The target was the type II secretion system protein GspG C-terminal domain-containing protein from an unclassified Hymenobacter.

Target sequence: MIPVWQWQDTTTKRRADTIIQQLTIYQKQHGHYPDSLEQLVPQQLTKVPSTAKGLLHGRPFIYKIHFHQPDSANALANQNYSIQYYSGTMVEASYDSRSRKWHYDD

Starting minibinder sequence: SNYYYYNYYYYQYYLRKILKRFIKKMIRRIIKRVKGKDKKLVKLLKRALKVVEKNPNISVELLDMFLEDLLYFYFNPGFSSKKLEKAIKRILAQ

Computed backbone of the complex, before any changes:
Amino acid sequence: MIPVWQWQDTTTKRRADTIIQQLTIYQKQHGHYPDSLEQLVPQQLTKVPSTAKGLLHGRPFIYKIHFHQPDSANALANQNYSIQYYSGTMVEASYDSRSRKWHYDD
Amino acid sequence: SNYYYYNYYYYQYYLRKILKRFIKKMIRRIIKRVKGKDKKLVKLLKRALKVVEKNPNISVELLDMFLEDLLYFYFNPGFSSKKLEKAIKRILAQ
């Protein structure tokens, strides 16, 4: 594997870990996750980092909010999120806040 | 304001042109390498070349991802032609 692609993968995961850490802090402060990653700016992040995937500039992470079913008295407190990016070679990478694991869809 | 939307579309237009130029270069290099070895891949690449040249509306994201996959195939021994064929077919659907 070419070292530049190893760097891109490692860097993308590090940047995702930064976002994940700030989402945890935001949730503890507000009782829910933000609707968009831009809500972490400027208090928690100077800017929303992009992936290191992409040739001219990094492609953005895709952030989605999901609601845990069923029957929560407080749906906002039971939400979870995912963070996704195109990893290359027809593979999508996705982090799920409930499992706290990365999944790779081919 | 309109200035923000105008600059965004202008920027997207030039990004597409730049990415298409590099995509065409990489397609031609890959064709040279696999000509006589993989007739199916050569045919798919020639079709992708036409789509990239003729369709002005392929998104910057798709062009960027496609160029990345072409580079990965070209520089990574053992990268599957089956995966590159999938990436080509995604472009052909444009």
């Amino acid at each position: 594997m070419i070292p530049v692609w190893q760097w891109q993968d490692t860097t993308t995961k590090r940047r995702a870990d930064t976002i994940i850490q700030q989402l945890t802090i935001y949730q503890k402060q507000h009782g829910h996750y933000p609707d968009s990653l831009e809500q972490l700016v400027p208090q928690q992040l100077t800017k929303v980092p992009s992936t290191a995937k992409g040739l001219l500039h990094g492609r953005p992470f895709i952030y989605k909010i999901h609601f845990h079913q069923p029957d929560s008295a407080n749906a906002l407190a039971n939400q979870n999120y995912s963070i996704q990016y195109y990893s290359g070679t027809m593979v999508e990478a996705s982090y799920d806040s409930r499992s706290r694991k990365w999944h790779y869809d081919d | 304001s309109n200035y923000y939307y105008y600059n965004y579309y202008y920027y997207q237009y030039y990004l597409r042109k730049i990415l298409k130029r590099f995509i065409k270069k990489m397609i031609r290099r890959i064709i040279k390498r696999v000509k006589g070895k993989d007739k199916k891949l050569v045919k798919l690449l020639k079709r992708a070349l036409k789509v990239v040249e003729k369709n002005p509306n392929i998104s910057v994201e798709l062009l960027d991802m496609f160029l990345e996959d072409l580079l990965y195939f070209y520089f990574n021994p053992g990268f599957s032609s089956k995966k590159l064929e999938k990436a080509i077919k995604r472009i052909l659907a444009q």

All structures and binding outcomes described here were computed rather than measured.

## Design 1: N76Q+K83R+A87V

In the starting binder, loop residue Asn76 lay against target Trp5. On helix 4, Lys83 hydrogen-bonded to the target Thr89 backbone and formed a salt bridge with Asp106, while Ala87 touched target Met90. The variant was predicted to bind far more tightly and became the reference, the design to beat. Gln76 and Arg83 preserved those contacts, and Val87 also reached Thr89. Fuller packing may have helped, although no substitution was isolated.

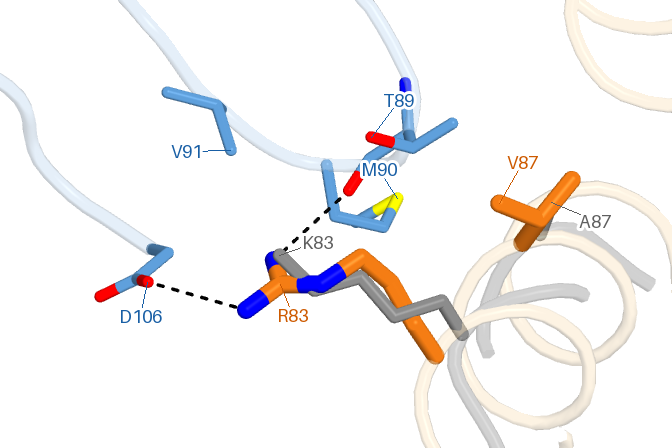
K83R+A87V near target Thr89, Met90 and Asp106, with old side chains in gray, new ones in orange and target residues in blue. Here and below, any dashes link polar atoms that lie close in one sampled model; the discussion ignores those that don't recur across predictions.

## Design 2: D69N

Binder Asp69, on helix 3, hydrogen-bonded to target Tyr86 and the Thr89 backbone. The variant bound far less tightly than the reference in the prediction, and no reliable complex emerged. Asparagine is similar in size but neutral and a poorer hydrogen-bond acceptor, suggesting that the site needed the carboxylate.

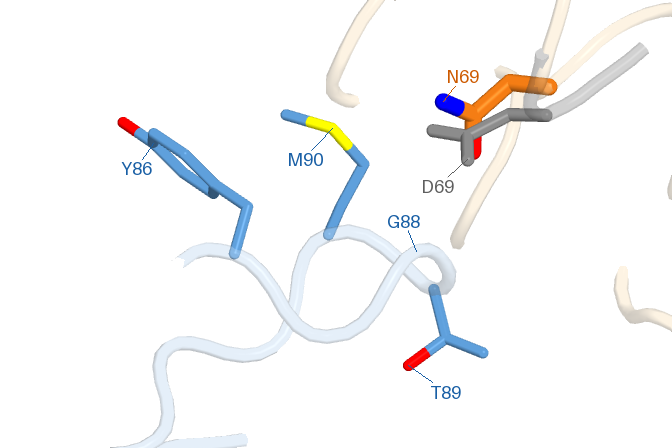
D69N near target Tyr86 and Thr89.

## Design 3: D69N+F79T

The same substitution at Asp69 was paired with one at binder loop residue Phe79, which had no consistent target contact. Predicted affinity was greatly reduced. The binder again could not be placed confidently, a result that D69N alone had been enough to produce.

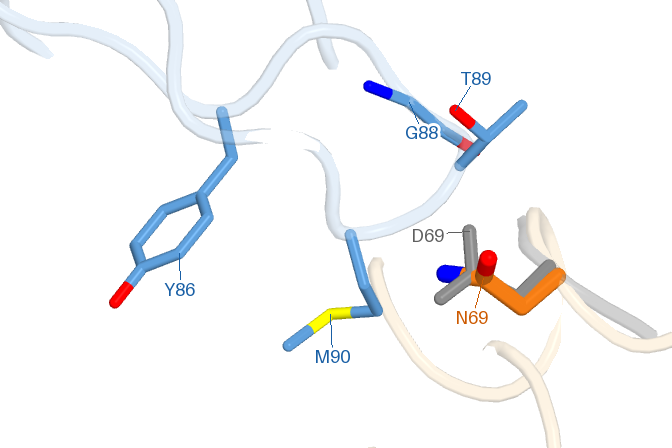
D69N beside target Tyr86, Gly88 and Thr89.

## Design 4: Q76I

Binder Gln76 rested against target Trp5. Modelled binding after Q76I was much weaker. Ile76 touched both Trp5 and Ile2, but binder Asp64 lost contacts with target Leu55 and Leu56. The branched, nonpolar side chain may have strained the loop and shifted the binder.

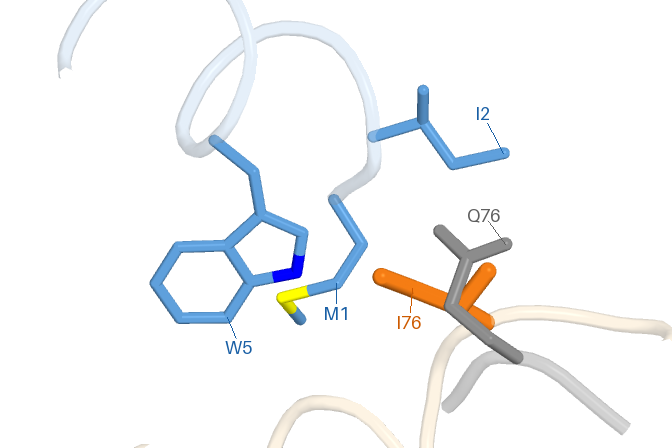
Q76I near target Ile2 and Trp5.

## Design 5: L49I

Leu49, on binder helix 2, made no persistent target contact. This variant was predicted to bind more tightly, and L49I was carried into the reference. Ile49 also stayed off the interface, and binder Leu19 lost its packing against target Leu56. The contacts did not explain the gain.

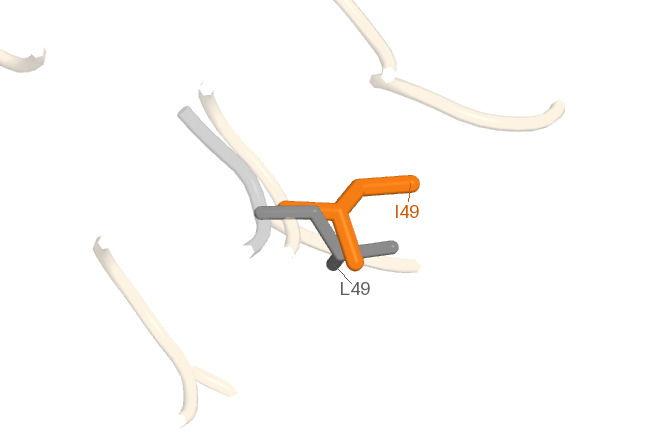
L49I, with no target residue close enough to show.

## Design 6: E68D

Binder Glu68, on helix 3, hydrogen-bonded to the target Gly54 backbone, packed against Leu55 and paired with Arg59. The modelled variant bound far less tightly than the reference. Asp68 kept the packing and salt bridge but lost the hydrogen bond, probably because it was too short.

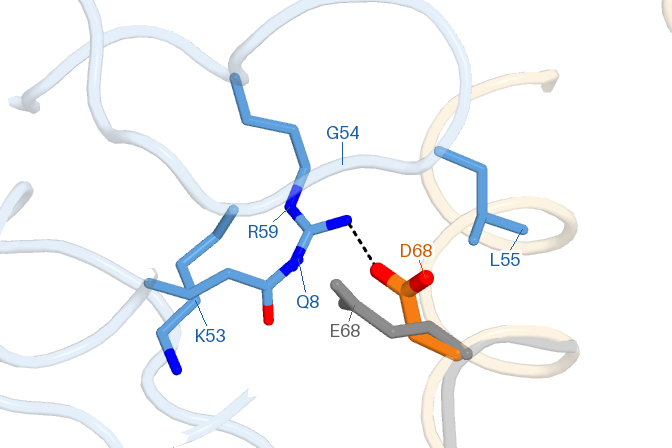
E68D near target Gly54, Leu55 and Arg59.

## Design 7: Y74E

Binder Tyr74, on helix 3, had no regular target partner. Computed affinity was essentially unchanged, and the reference stood. Glu74 likewise did not engage the target, which probably explained the tolerance. Binder Glu68 gained a hydrogen bond to target Gln8 without evident benefit.

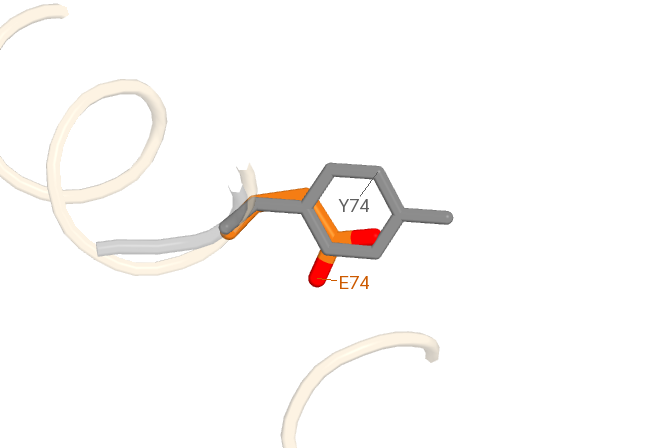
Y74E, with no target residue within drawing range.

## Design 8: Y14F+R90F

Binder Tyr14, on helix 1, lay off the interface, whereas Arg90, on helix 4, hydrogen-bonded to target Tyr86 and touched Met90. Predicted binding was about the same, so neither substitution was kept. Phe14 stayed off the interface and Phe90 retained only Met90, suggesting that the hydrogen bond was dispensable.

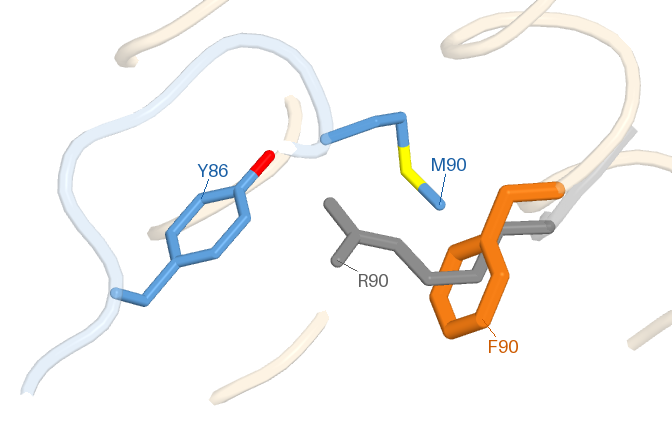
R90F near target Tyr86 and Met90.

## Design 9: M26I+E61D

Binder Met26, on helix 1, had no lasting target contact, and Glu61, on helix 3, lay against target Arg59. The variant was expected to bind about as tightly as the reference, which was retained. Ile26 gained no partner and Asp61 only grazed target His57, so both positions appeared peripheral.

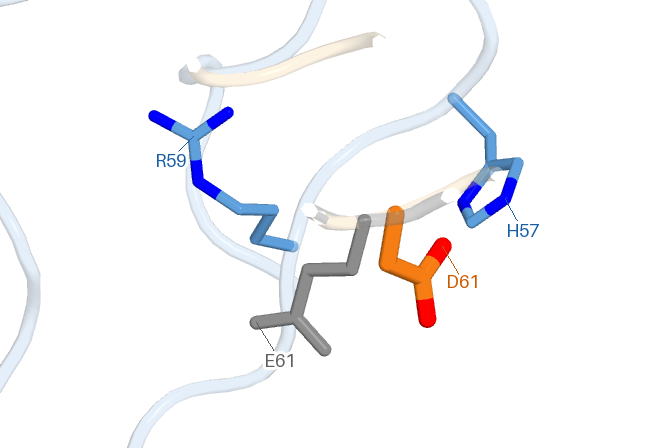
E61D near target His57 and Arg59.

## Design 10: F73L+R90Y

Binder Phe73, on helix 3, packed against target Thr89, and Arg90 contacted target Tyr86 and Met90. The variant bound more tightly in the prediction and became the reference. Leu73 kept Thr89, Tyr90 kept only Met90, and binder Asp69 gained packing against target Gly88. The smaller leucine may have let helix 3 settle closer, but neither substitution was tested alone.

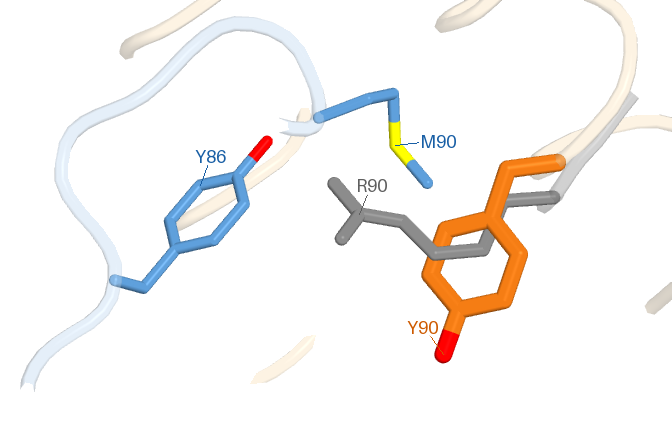
R90Y near target Tyr86 and Met90.

## Design 11: E68K

Binder Glu68 now hydrogen-bonded to target Gln8 and the Gly54 backbone while still pairing with Arg59. Predicted affinity after E68K fell sharply, and no dependable binding geometry was found. The charge reversal probably replaced attraction to Arg59 with repulsion.

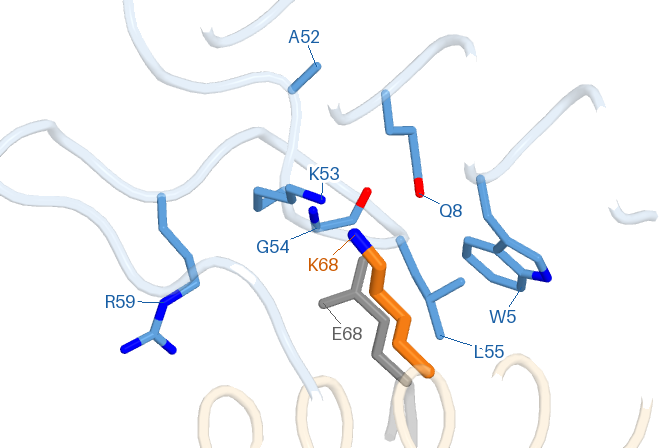
E68K near target Gln8, Gly54 and Arg59.

## Design 12: R83L

Binder Arg83 linked the target Thr89 backbone and Asp106. Computed binding after R83L was weaker. Leu83 still packed against Thr89 but could supply neither the hydrogen bond nor the salt bridge, which likely accounted for the loss.

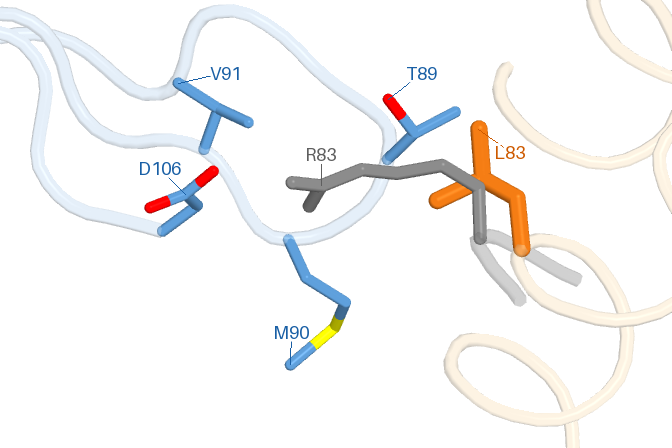
R83L near target Thr89 and Asp106.

## Design 13: L15A+D64N+F75V

Binder Leu15, on helix 1, touched target Leu56. On helix 3, Asp64 hydrogen-bonded to the target Leu55 and Leu56 backbone and paired with Arg59, while Phe75 covered target Ile2 and Trp5. The variant was predicted to bind far less tightly. Ala15 lost its contact and Asn64 only brushed the leucines, although Val75 kept its partners. Lost polar anchoring and reduced nonpolar bulk could both have contributed.

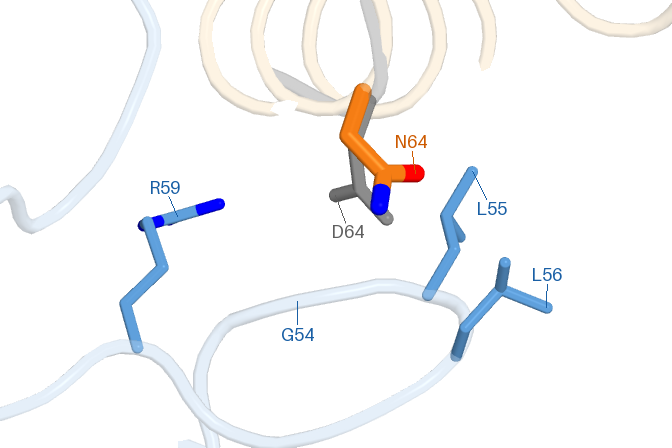
D64N near target Leu55, Leu56 and Arg59.

## Design 14: E68Y

Binder Glu68 spanned target Gln8, Gly54, Leu55 and Arg59. The modelled tyrosine variant bound far less tightly than the reference. Tyr68 packed broadly, reaching target Trp5, and hydrogen-bonded to Gln8 and Lys53. However, the Gly54 hydrogen bond disappeared, as did the Arg59 salt bridges from binder positions 64 and 68. The added surface apparently could not replace them.

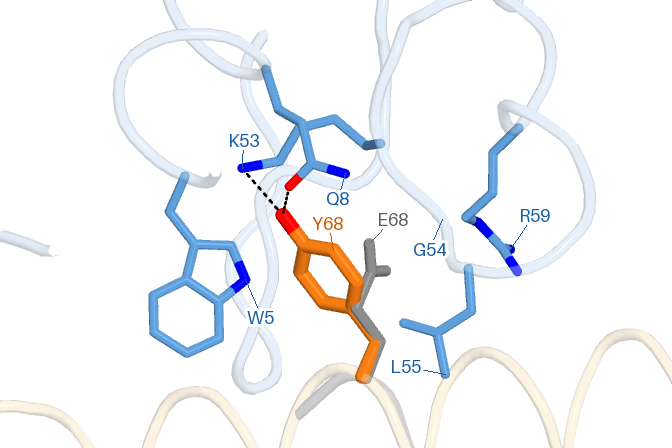
E68Y near target Trp5, Gln8, Lys53 and Arg59.

## Design 15: D69P+Y72F

Binder Asp69 hydrogen-bonded to target Tyr86 and Thr89, and Tyr72, one helical turn along, packed against target Trp5 and Thr89. Computed affinity was greatly reduced, with no trustworthy complex. Proline removed the carboxylate and probably distorted helix 3; the effect of losing the tyrosine hydroxyl could not be separated.

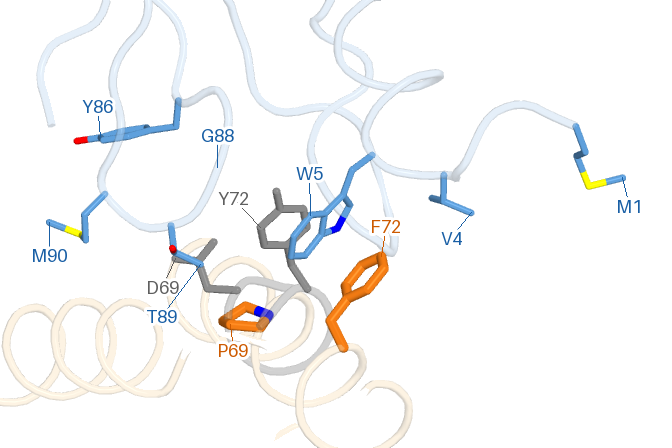
D69P+Y72F near target Trp5, Tyr86 and Thr89.

## Design 16: Q76N+R83K+Y90R

These substitutions restored starting residues. Binder Gln76 now only skimmed target Trp5, Arg83 engaged target Thr89 and Asp106, and Tyr90 touched target Met90. Predicted binding was about the same, and the reference was kept. Asn76 remained marginal, Lys83 preserved the polar bonds and Arg90 touched Met90. This hinted that Val87 and Leu73 mattered more to the earlier gains, without establishing it.

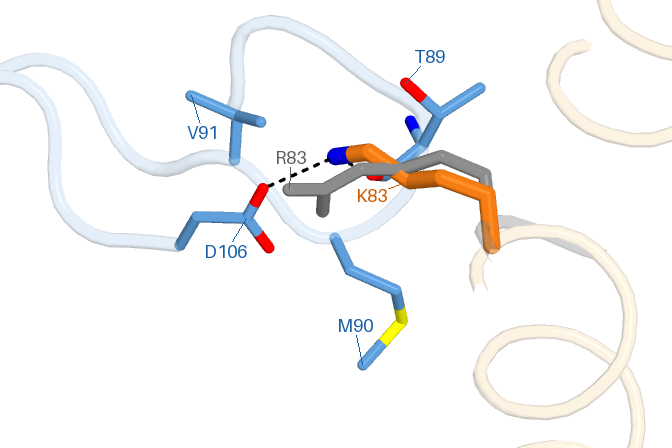
R83K near target Thr89 and Asp106.

## Design 17: D64E

Binder Asp64 held the target Leu55 and Leu56 backbone and paired with Arg59. The variant was expected to bind less tightly than the reference. Glu64 kept only Leu55, and binder Glu68 lost its hydrogen bonds to target Gln8 and Gly54 while gaining one to Leu55. The longer side chain probably disturbed the shared network despite conserving charge.

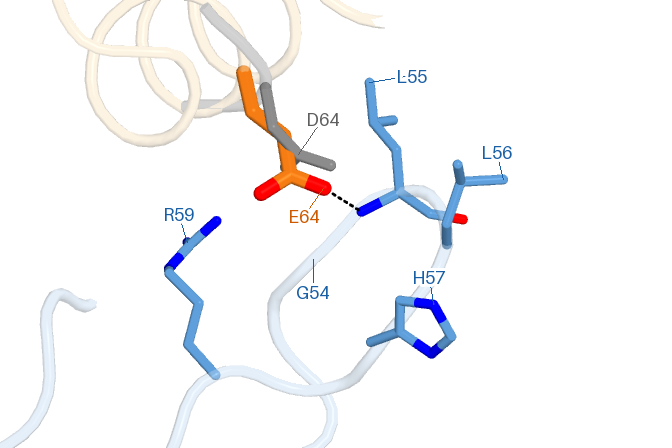
D64E near target Leu55, Leu56 and Arg59.

## Design 18: L19A

Binder Leu19, on helix 1, made only glancing contact with target Leu56. In the prediction, the variant bound about as tightly as the reference and was not adopted. Ala19 lost the contact, which had apparently contributed little.

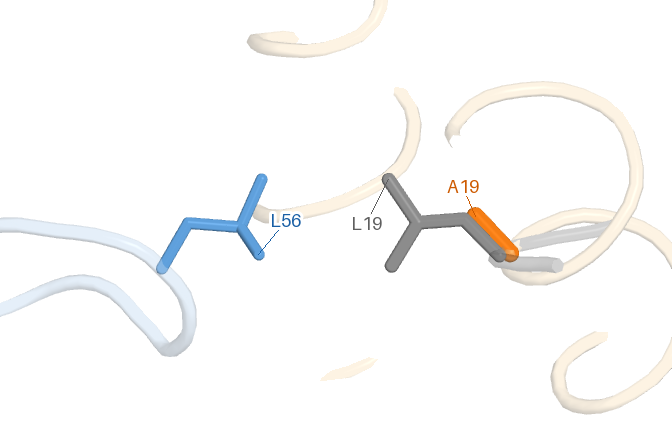
L19A near target Leu56.

## Design 19: L19E+M65S+L73Q

Binder Leu19 lay at the edge of target Leu56, while Met65 and Leu73, on helix 3, packed against target Tyr86 and Thr89, respectively. Predicted affinity dropped steeply, and no confident arrangement was obtained. Making these nonpolar positions polar may have weakened the interface or the binder's fold; individual effects were unresolved.

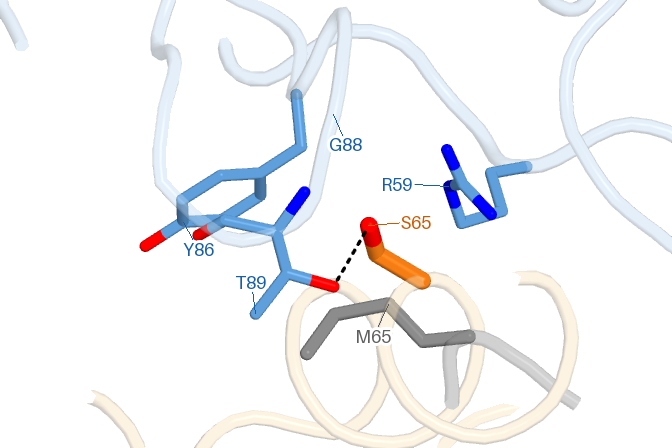
M65S near target Arg59 and Tyr86.

## Final design and target preferences

Design 10 was the best overall. It carried L49I+F73L+N76Q+K83R+A87V+R90Y, had a confidently modelled interface and was predicted to bind far more tightly than the starting binder.

Final sequence: SNYYYYNYYYYQYYLRKILKRFIKKMIRRIIKRVKGKDKKLVKLLKRAIKVVEKNPNISVELLDMFLEDLLYLYFQPGFSSKRLEKVIKYILAQ

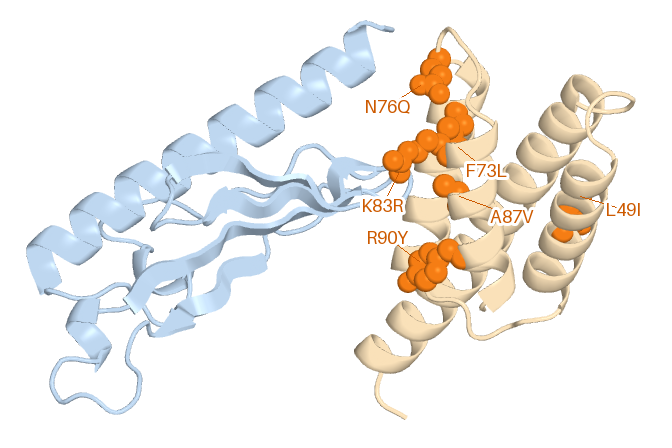
The final complex, with the target in pale blue, the binder in pale orange and side chains differing from the start as orange spheres.

The predictions favored precisely sized acidic residues on binder helix 3: Asp64 and Glu68 for the target's Gly54–Leu56 backbone and Arg59, and Asp69 for target Tyr86 and Thr89. On helix 4, they favored arginine or lysine at position 83, facing target Thr89 and Asp106.

Nonpolar packing surrounded these anchors, although its individual contributions were not isolated. Binder Leu15, Leu67 and Leu71 met target Leu55 or Leu56; Tyr72 and Phe75 covered target Trp5; and Met65, Leu73 and Val87 met target Tyr86 or Thr89. A polar amide suited binder position 76, and isoleucine was favored at 49 for unclear reasons. Position 90 accepted arginine or an aromatic residue, while 14, 26, 61 and 74 tolerated the changes tried.

The predictions argued against neutralizing, reversing or resizing the acidic anchors, placing leucine at 83 or isoleucine at 76, and making several nonpolar contact positions polar together. Additional packing did not compensate where the polar network was disrupted.